Target, a RelE/StbE addiction module toxin from Methylacidiphilum: MQIDLESLFEKRIEDKKPFQIVFSYQSEQDLSQLSKPMQFQVMDGLGNLPQALSSADPESIGKAERDNRNIYRFRYKEFRIYFEKTDYGVLIHRILLKNTLADFLLRSNLVFSESSP

Starting minibinder, 89 residues: SEEELLRKLEELERKARDKNLRLTFTKSVREEDGIEDFAIKIYIPDPDNPESLWNGEKVIILSGDEKNLETSLSVGITAMEFYIRKLEQ

Folding the sequences together gives this model.
């Protein structure tokens, strides 16, 4: 009775953890430099990120391993959002427009499982 | 200016209270160098525990020091405007 009860309580608690979006200093700068309508589009994409991660859609999320870290690239409209998973959600590293020099260099320096632009 | 951005953020926070959208702004001074740190947290409280800042449904965290306060405030304003618009739909 005791062992199964504690396991059931822990499972229910884990199922209710909130999804946290933490912005790095650089990603705040990236976002602030976009037009207001583009900033709203990025916010909308971040709202879709939990579902995109759950579905593991390779067309929208690429993964690269570097230095014992997993770096993810989320493709949403014209935006390319680079992030890491955390225990409680994600840490956003960069918010870039596709096919800019910054996006190209970062994509080229990390070998993603999906090689799409 | 920072003062204008802070007033705008406070206005948005008051507007959002009826929609269960909360914002905290904290400021502290690091003892080792006297630099002011701050954090902005925007969240929707967990209905089962409405006083807990850790169990909110959606959580956005912005942080920095005096050098990026304007940037963090600007991003915070965008996030508040976005969520208010979504909640009005």
């Amino acid at each position: 009775m005791q062992i199964d009860l504690e396991s059931l309580f822990e499972k229910r608690i884990e199922d209710k953890k909130p999804f946290q979006i933490v912005f790095s200093y650089q990603s705040e700068q990236d976002l602030s430099q976009l037009s207001k309508p583009m900033q709203f589009q990025v916010m909308d994409g971040l709202g879709n990120l939990p579902q995109a991660l759950s579905s593991a859609d390779p067309e929208s999320i690429g993964k690269a391993e570097r230095d014992n870290r997993n770096i993810y690239r989320f493709r949403y409209k014209e935006f390319r959002i680079y992030f890491e998973k955390t225990d409680y959600g994600v840490l956003i590293h960069r918010i870039l427009l596709k096919n800019t020099l910054a996006d190209f260099l970062l994509r080229s320096n990390l070998v993603f499982s999906e090689s799409s632009p | 200016s920072e003062e204008e951005l802070l007033r705008k953020l406070e206005e948005l926070e008051r507007k959002a209270r009826d929609k269960n959208l909360r914002l905290t702004f904290t400021k502290s001074v690091r003892e080792e160098d006297g630099i002011e740190d701050f954090a902005i947290k925007i969240y929707i409280p967990d209905p089962d525990n409405p006083e807990s800042l850790w169990n909110g449904e959606k959580v956005i965290i912005l942080s920095g020091d005096e050098k990026n306060l304007e940037t963090s405030l600007s991003v915070g304003i965008t996030a508040m405007e976005f969520y208010i618009r979504k909640l009005e739909q």

The site has two parts. The binder's third strand pairs with a target strand around I21 and F23, while its second helix lies against a helical target surface running from E28 to D44. Everything said here about structure and binding is computed, not measured. Each variant is compared with the parent sequence, the best design so far.

## Positions 62 and 72

What happens to affinity when L62→K and S72→A are introduced into the binder?

Result: Predicted affinity falls sharply, and no reliable pose emerges. In the parent, strand residue L62 rests against target F23 and E28, and helix residue S72 hydrogen-bonds to E28. Lysine puts a charge beside an aromatic ring and alanine removes the hydroxyl; either could be responsible.

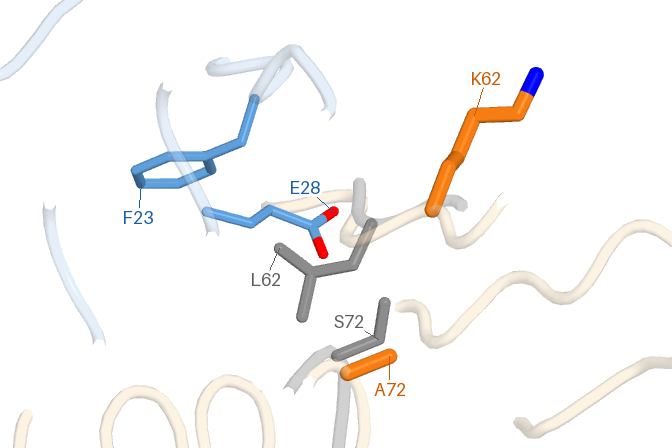
L62→K and S72→A overlaid on the parent pose near target F23 and E28, with old side chains gray, new ones orange and target residues blue. Dashes in these pictures mark polar contacts in a single prediction; a bond that most other predictions lack is treated as absent in the text.

## Histidine at 78

Does T78→H cost anything in binding?

Result: Yes, the predicted loss is large. T78, on the binder's second helix, hydrogen-bonds to target K36 and Q39 and touches F40. The variant cannot be placed with confidence, perhaps because the ring is too bulky.

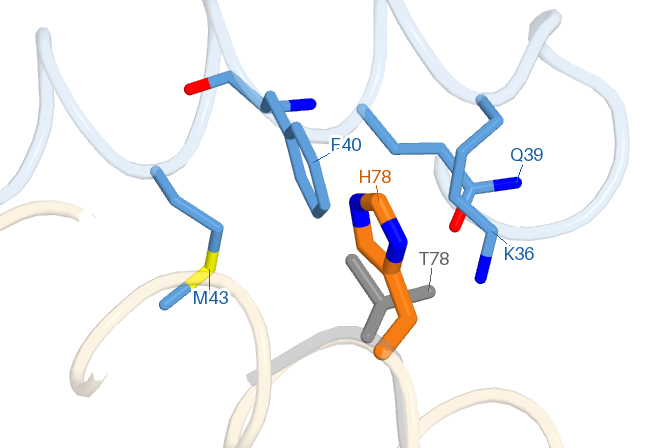
T78→H overlaid on the parent pose near target K36, Q39, F40 and M43.

## Lysine at 78

Is binding diminished in the T78→K variant?

Result: Yes, predicted binding is greatly diminished, again without a dependable pose. Lysine is probably too long to reproduce threonine's hydrogen bonds, and target K36 may repel it.

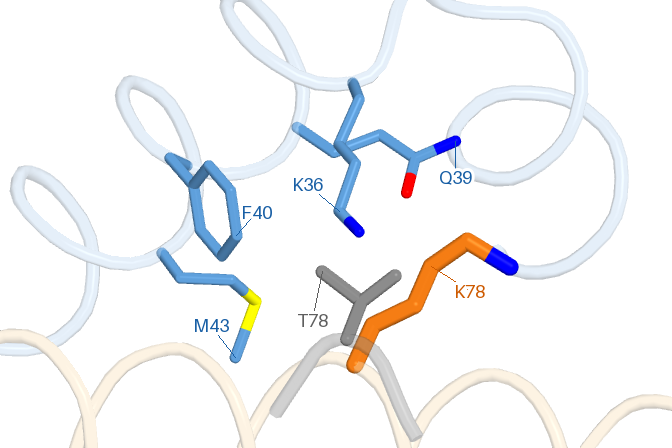
T78→K with target K36, Q39, F40 and M43.

## Leucine at 63

Is the S63→L variant worth synthesizing for tighter binding?

Result: Likely so, as it is predicted to bind better. This strand position keeps its backbone hydrogen bond to target E28, gains one to F23, and now nestles against V22 and Y25. Binder G64 and D65 also engage Y25, suggesting that the added nonpolar surface settles the strand's end. S63→L is carried forward.

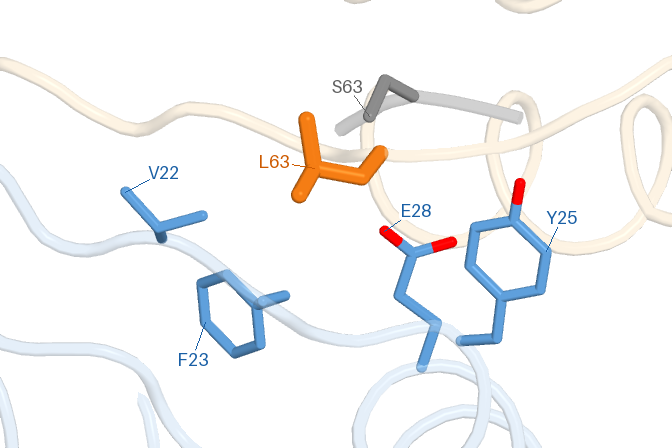
S63→L with target V22, F23, Y25 and E28.

## Glutamine at 78

Imagine a binder differing from the parent sequence only by T78→Q. How would its affinity compare?

Result: Predicted affinity is much lower, and the pose is uncertain. Glutamine can form hydrogen bonds, but its longer reach may not match target K36 and Q39 as threonine's does.

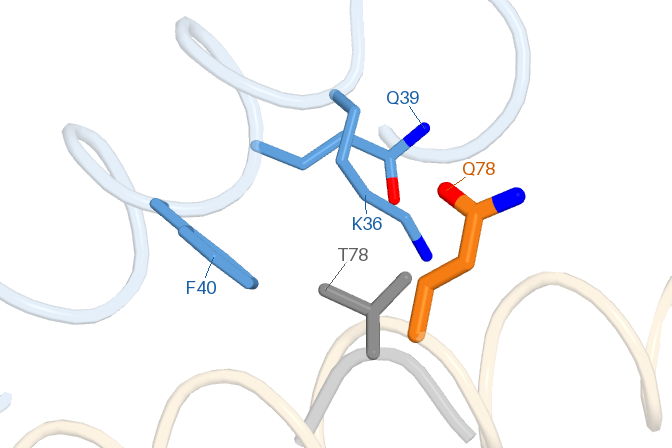
T78→Q overlaid on the parent pose near target K36, Q39 and F40.

## Positions 65 and 78

In what direction, if any, would D65→P with T78→I move binding?

Result: Downward in the prediction, with a different pose. Binder I78 trades threonine's hydrogen bonds for packing against target L31, Q39 and M43. On the strand, P65 gives up the contact with target Y25 and only grazes Q20 and V22. Proline often disrupts strands, but the two effects cannot be separated.

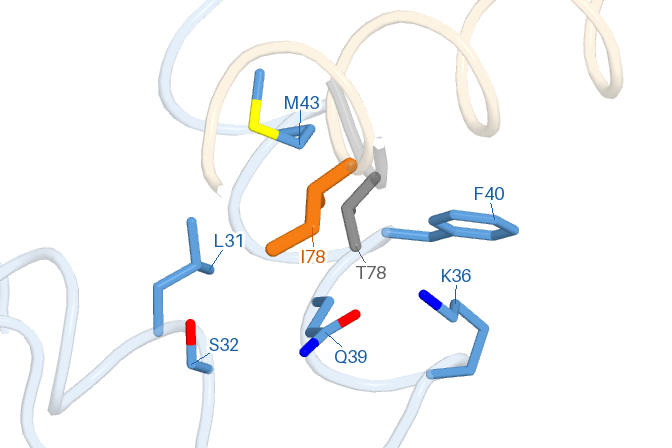
T78→I with target L31, K36, Q39, F40 and M43.

## Positions 47 and 82

What happens to affinity when P47→Y and F82→Y are introduced?

Result: Predicted affinity rises. Helix residue Y82 keeps phenylalanine's packing against target F40, M43 and D44 and adds a hydrogen bond to D44, while binder K86 loses its salt bridge there. Loop position 47 makes no lasting target contact before or after. The hydroxyl at 82 is a plausible cause, though the loop mutation could act indirectly. Both are carried forward.

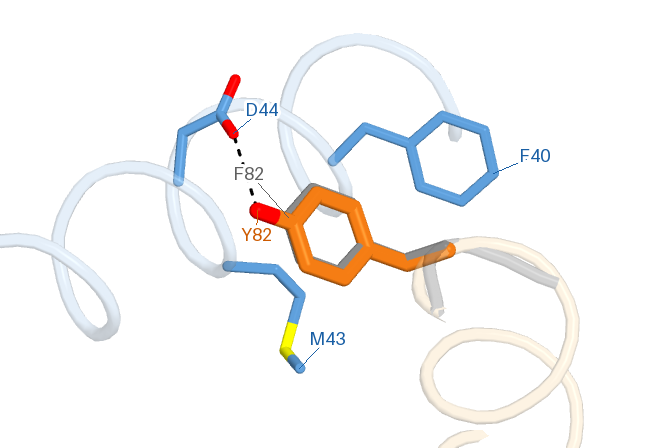
F82→Y near target F40, M43 and D44, with the old binder overlaid on the new pose.

## Positions 30 and 71

Do R30→H and T71→H cost anything in binding?

Result: Yes, much predicted binding is lost. Helix residue T71 touches target E28 and Q29, whereas H71 reaches only Q29, and binder G64 loses its hydrogen bond to Y25. The ring may fit poorly here. Position 30, on the first strand, has no steady target contact but could affect the fold.

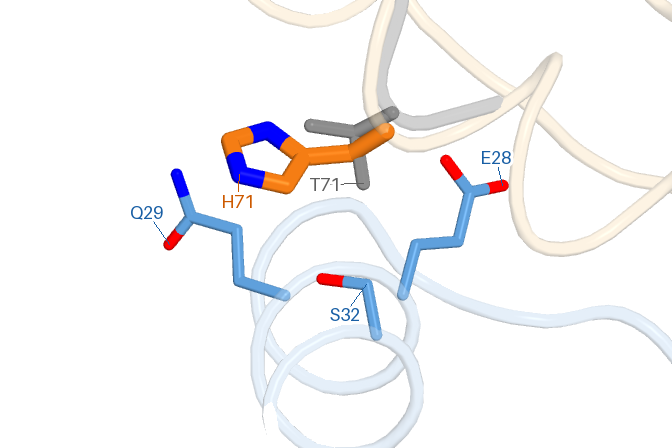
T71→H with target E28, Q29 and S32.

## Arginine at 86

Is binding diminished in the K86→R variant?

Result: Yes, greatly, according to the prediction. Both side chains merely brush target D44 from the binder's helix, so local contacts do not explain this. The pose shifts, and the backbone bond to target I21 passes from binder V59 and I61 to I60, suggesting slipped strand pairing.

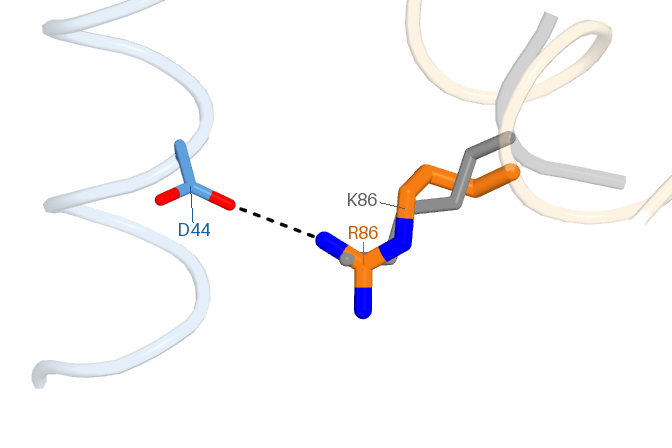
K86→R with target D44.

## Positions 81 and 85

Is the variant with E81→Q and R85→E worth synthesizing for tighter binding?

Result: No, it is expected to bind far worse. On the helix, Q81 still touches target F40 but reduces the salt bridge with K36 to a hydrogen bond. E85 loses most of arginine's packing against F40. Either loss may matter, and a restored salt bridge from binder K86 to target D44 does not compensate.

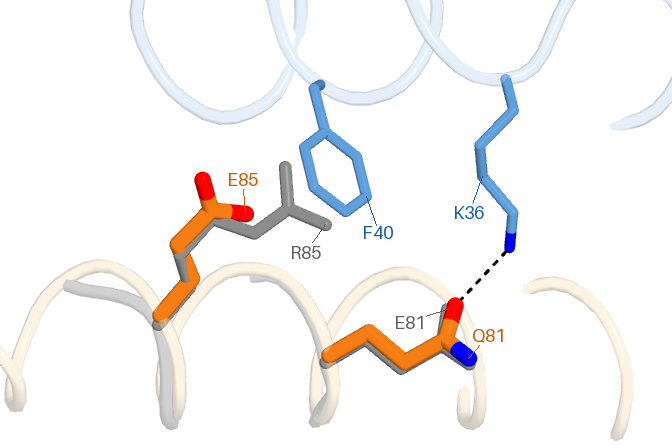
E81→Q and R85→E with target K36 and F40.

## Leucine at 78

Suppose the only change to the parent sequence is T78→L. How would affinity compare?

Result: Computed affinity is much lower. Leucine contacts target L31, Q39 and F40 but cannot make threonine's hydrogen bonds. The pose shifts, and the binder's strand loses contacts with target I21, V22 and F23. Nonpolar bulk appears a poor substitute for a small polar group.

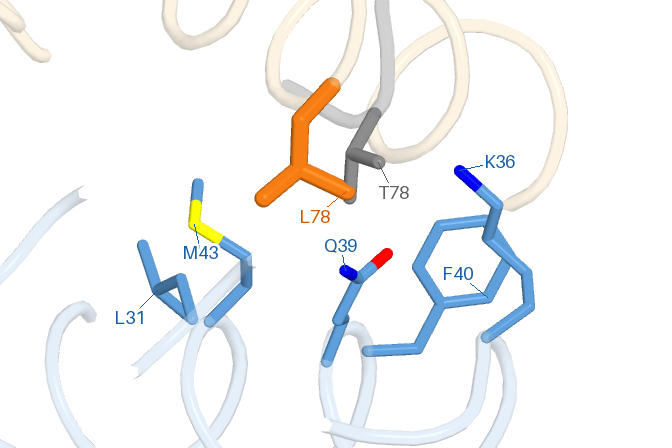
T78→L with target L31, K36, Q39, F40 and M43.

## Positions 61 and 83

Which way, if any, would I61→L with Y83→W move binding?

Result: Predicted binding moves downward. Strand residue I61 makes backbone bonds to target I21 and F23 and leans on V22; L61 only packs against F23. On the helix, W83 loses tyrosine's contact with target M43. The pose shifts, gaining some contacts but breaking binder V59's pairing with I21. Leucine's weaker strand preference or tryptophan's size could be responsible.

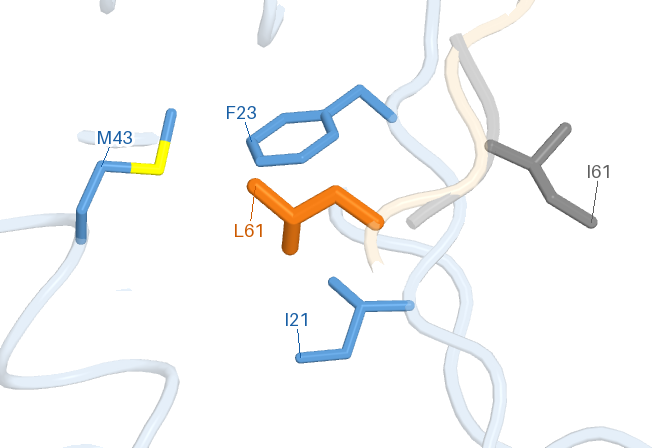
I61→L near target I21, F23 and M43, with the old binder overlaid on the new pose.

## Positions 72 and 82

What happens to affinity when S72→N and Y82→S are introduced?

Result: Modelled affinity falls steeply, leaving no trustworthy pose. Serine at 82 removes the ring that covers target F40 and M43 and holds a hydroxyl to D44. Asparagine at 72 may also disturb the helix's hydrogen bond to target E28.

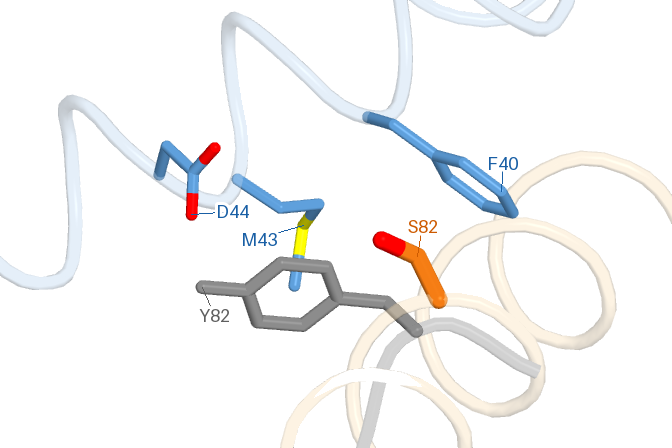
Y82→S overlaid on the parent pose near target F40, M43 and D44.

## Leucine at 65

Does D65→L cost anything in binding?

Result: Yes, the predicted cost is large. D65, at the end of the binder's strand, lies against target Y25, which leucine hardly reaches. The pose shifts, and binder I60 replaces V59 and I61 as the partner of target I21. Aspartate may help keep the strands aligned.

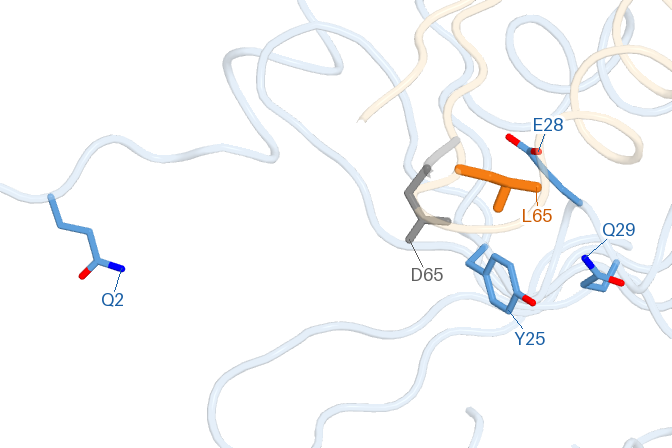
D65→L with target Q2, Y25, E28 and Q29.

## Serine at 63

Is binding diminished in the L63→S variant?

Result: No, predicted binding is enhanced. Serine gives up the packing against target V22 and Y25 and only skims E28, while binder G64 and D65 release Y25. At the strand's other end, however, binder N55 and E57 gain backbone bonds to target K17 and F19. Leucine is favored before Y47 and Y82 arrive, so the preference at 63 appears to depend on the surrounding sequence. L63→S is carried forward.

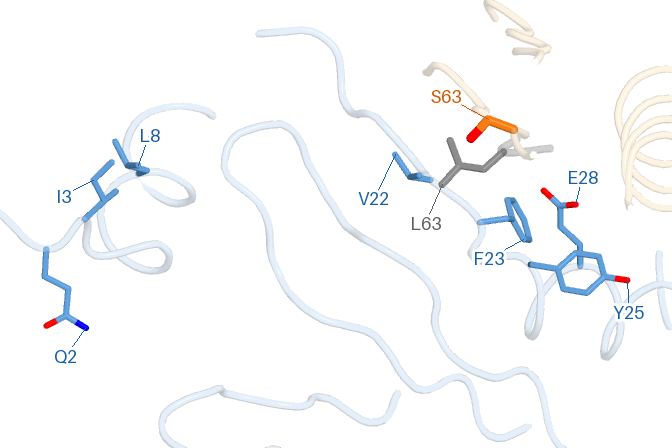
L63→S with target residues including V22, F23, Y25 and E28.

## Histidine at 57

Is the E57→H variant worth synthesizing for tighter binding?

Result: Probably not; predicted binding looks about the same. This strand position keeps its backbone bond to target F19, and histidine adds packing against I13 and P18. Binder N68 gains a hydrogen bond to target E28, but N55 loses hold of K17. These changes may cancel, and the parent sequence stays.

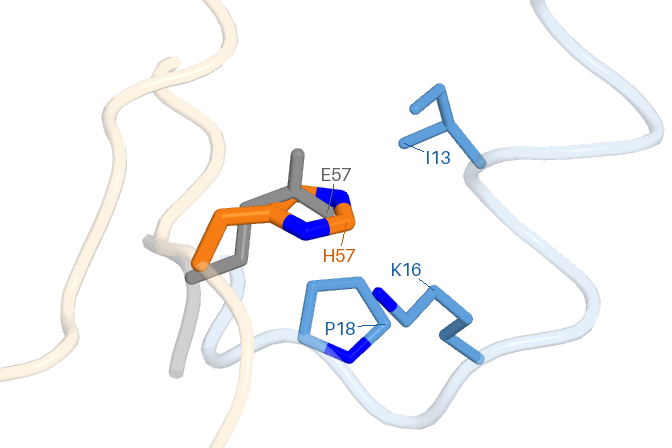
E57→H near target I13, K16 and P18, with the old binder overlaid on the new pose.

## What the predictions favor

The best design overall: SEEELLRKLEELERKARDKNLRLTFTKSVREEDGIEDFAIKIYIPDYDNPESLWNGEKVIILSGDEKNLETSLSVGITAMEYYIRKLEQ

It differs from the start by P47→Y and F82→Y and is predicted to bind far better, with a confidently modelled interface.

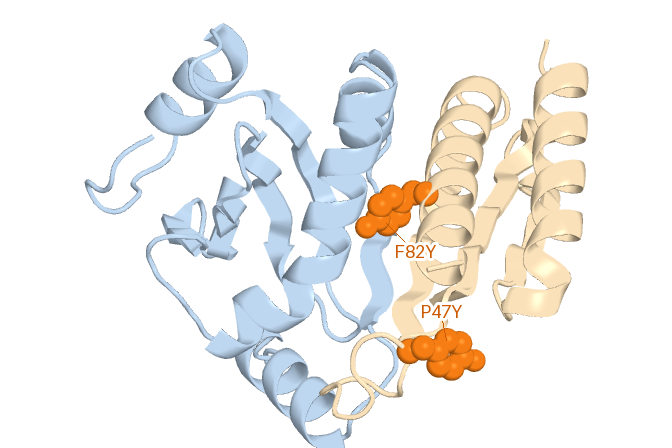
The final complex, with the target pale blue, the binder pale orange and side chains that differ from the start as orange spheres.

The predictions favor extended backbone pairing, with binder N55, E57, V59 and I61 running along target K16 to F23. Nonpolar side chains flank it: binder L53 and W54 near target I13, and I60 and L62 against F23. With Y47 and Y82 present, serine is preferred to leucine at 63.

On the binder's helix, they favor small polar residues at 71 and 72 for target E28 and Q29, a compact nonpolar V75 against L31, an acidic E81 opposite K36, and an aromatic Y82 that covers F40 and M43 while bonding to D44. The clearest preference is threonine at 78, facing target K36 and Q39; every variant with a larger residue there fares worse.

They argue against bulk at binder position 78, against stripping contacts from target E28, K36 and F40, and against mutations that disturb the strand pairing, even ones as mild-looking as K86→R.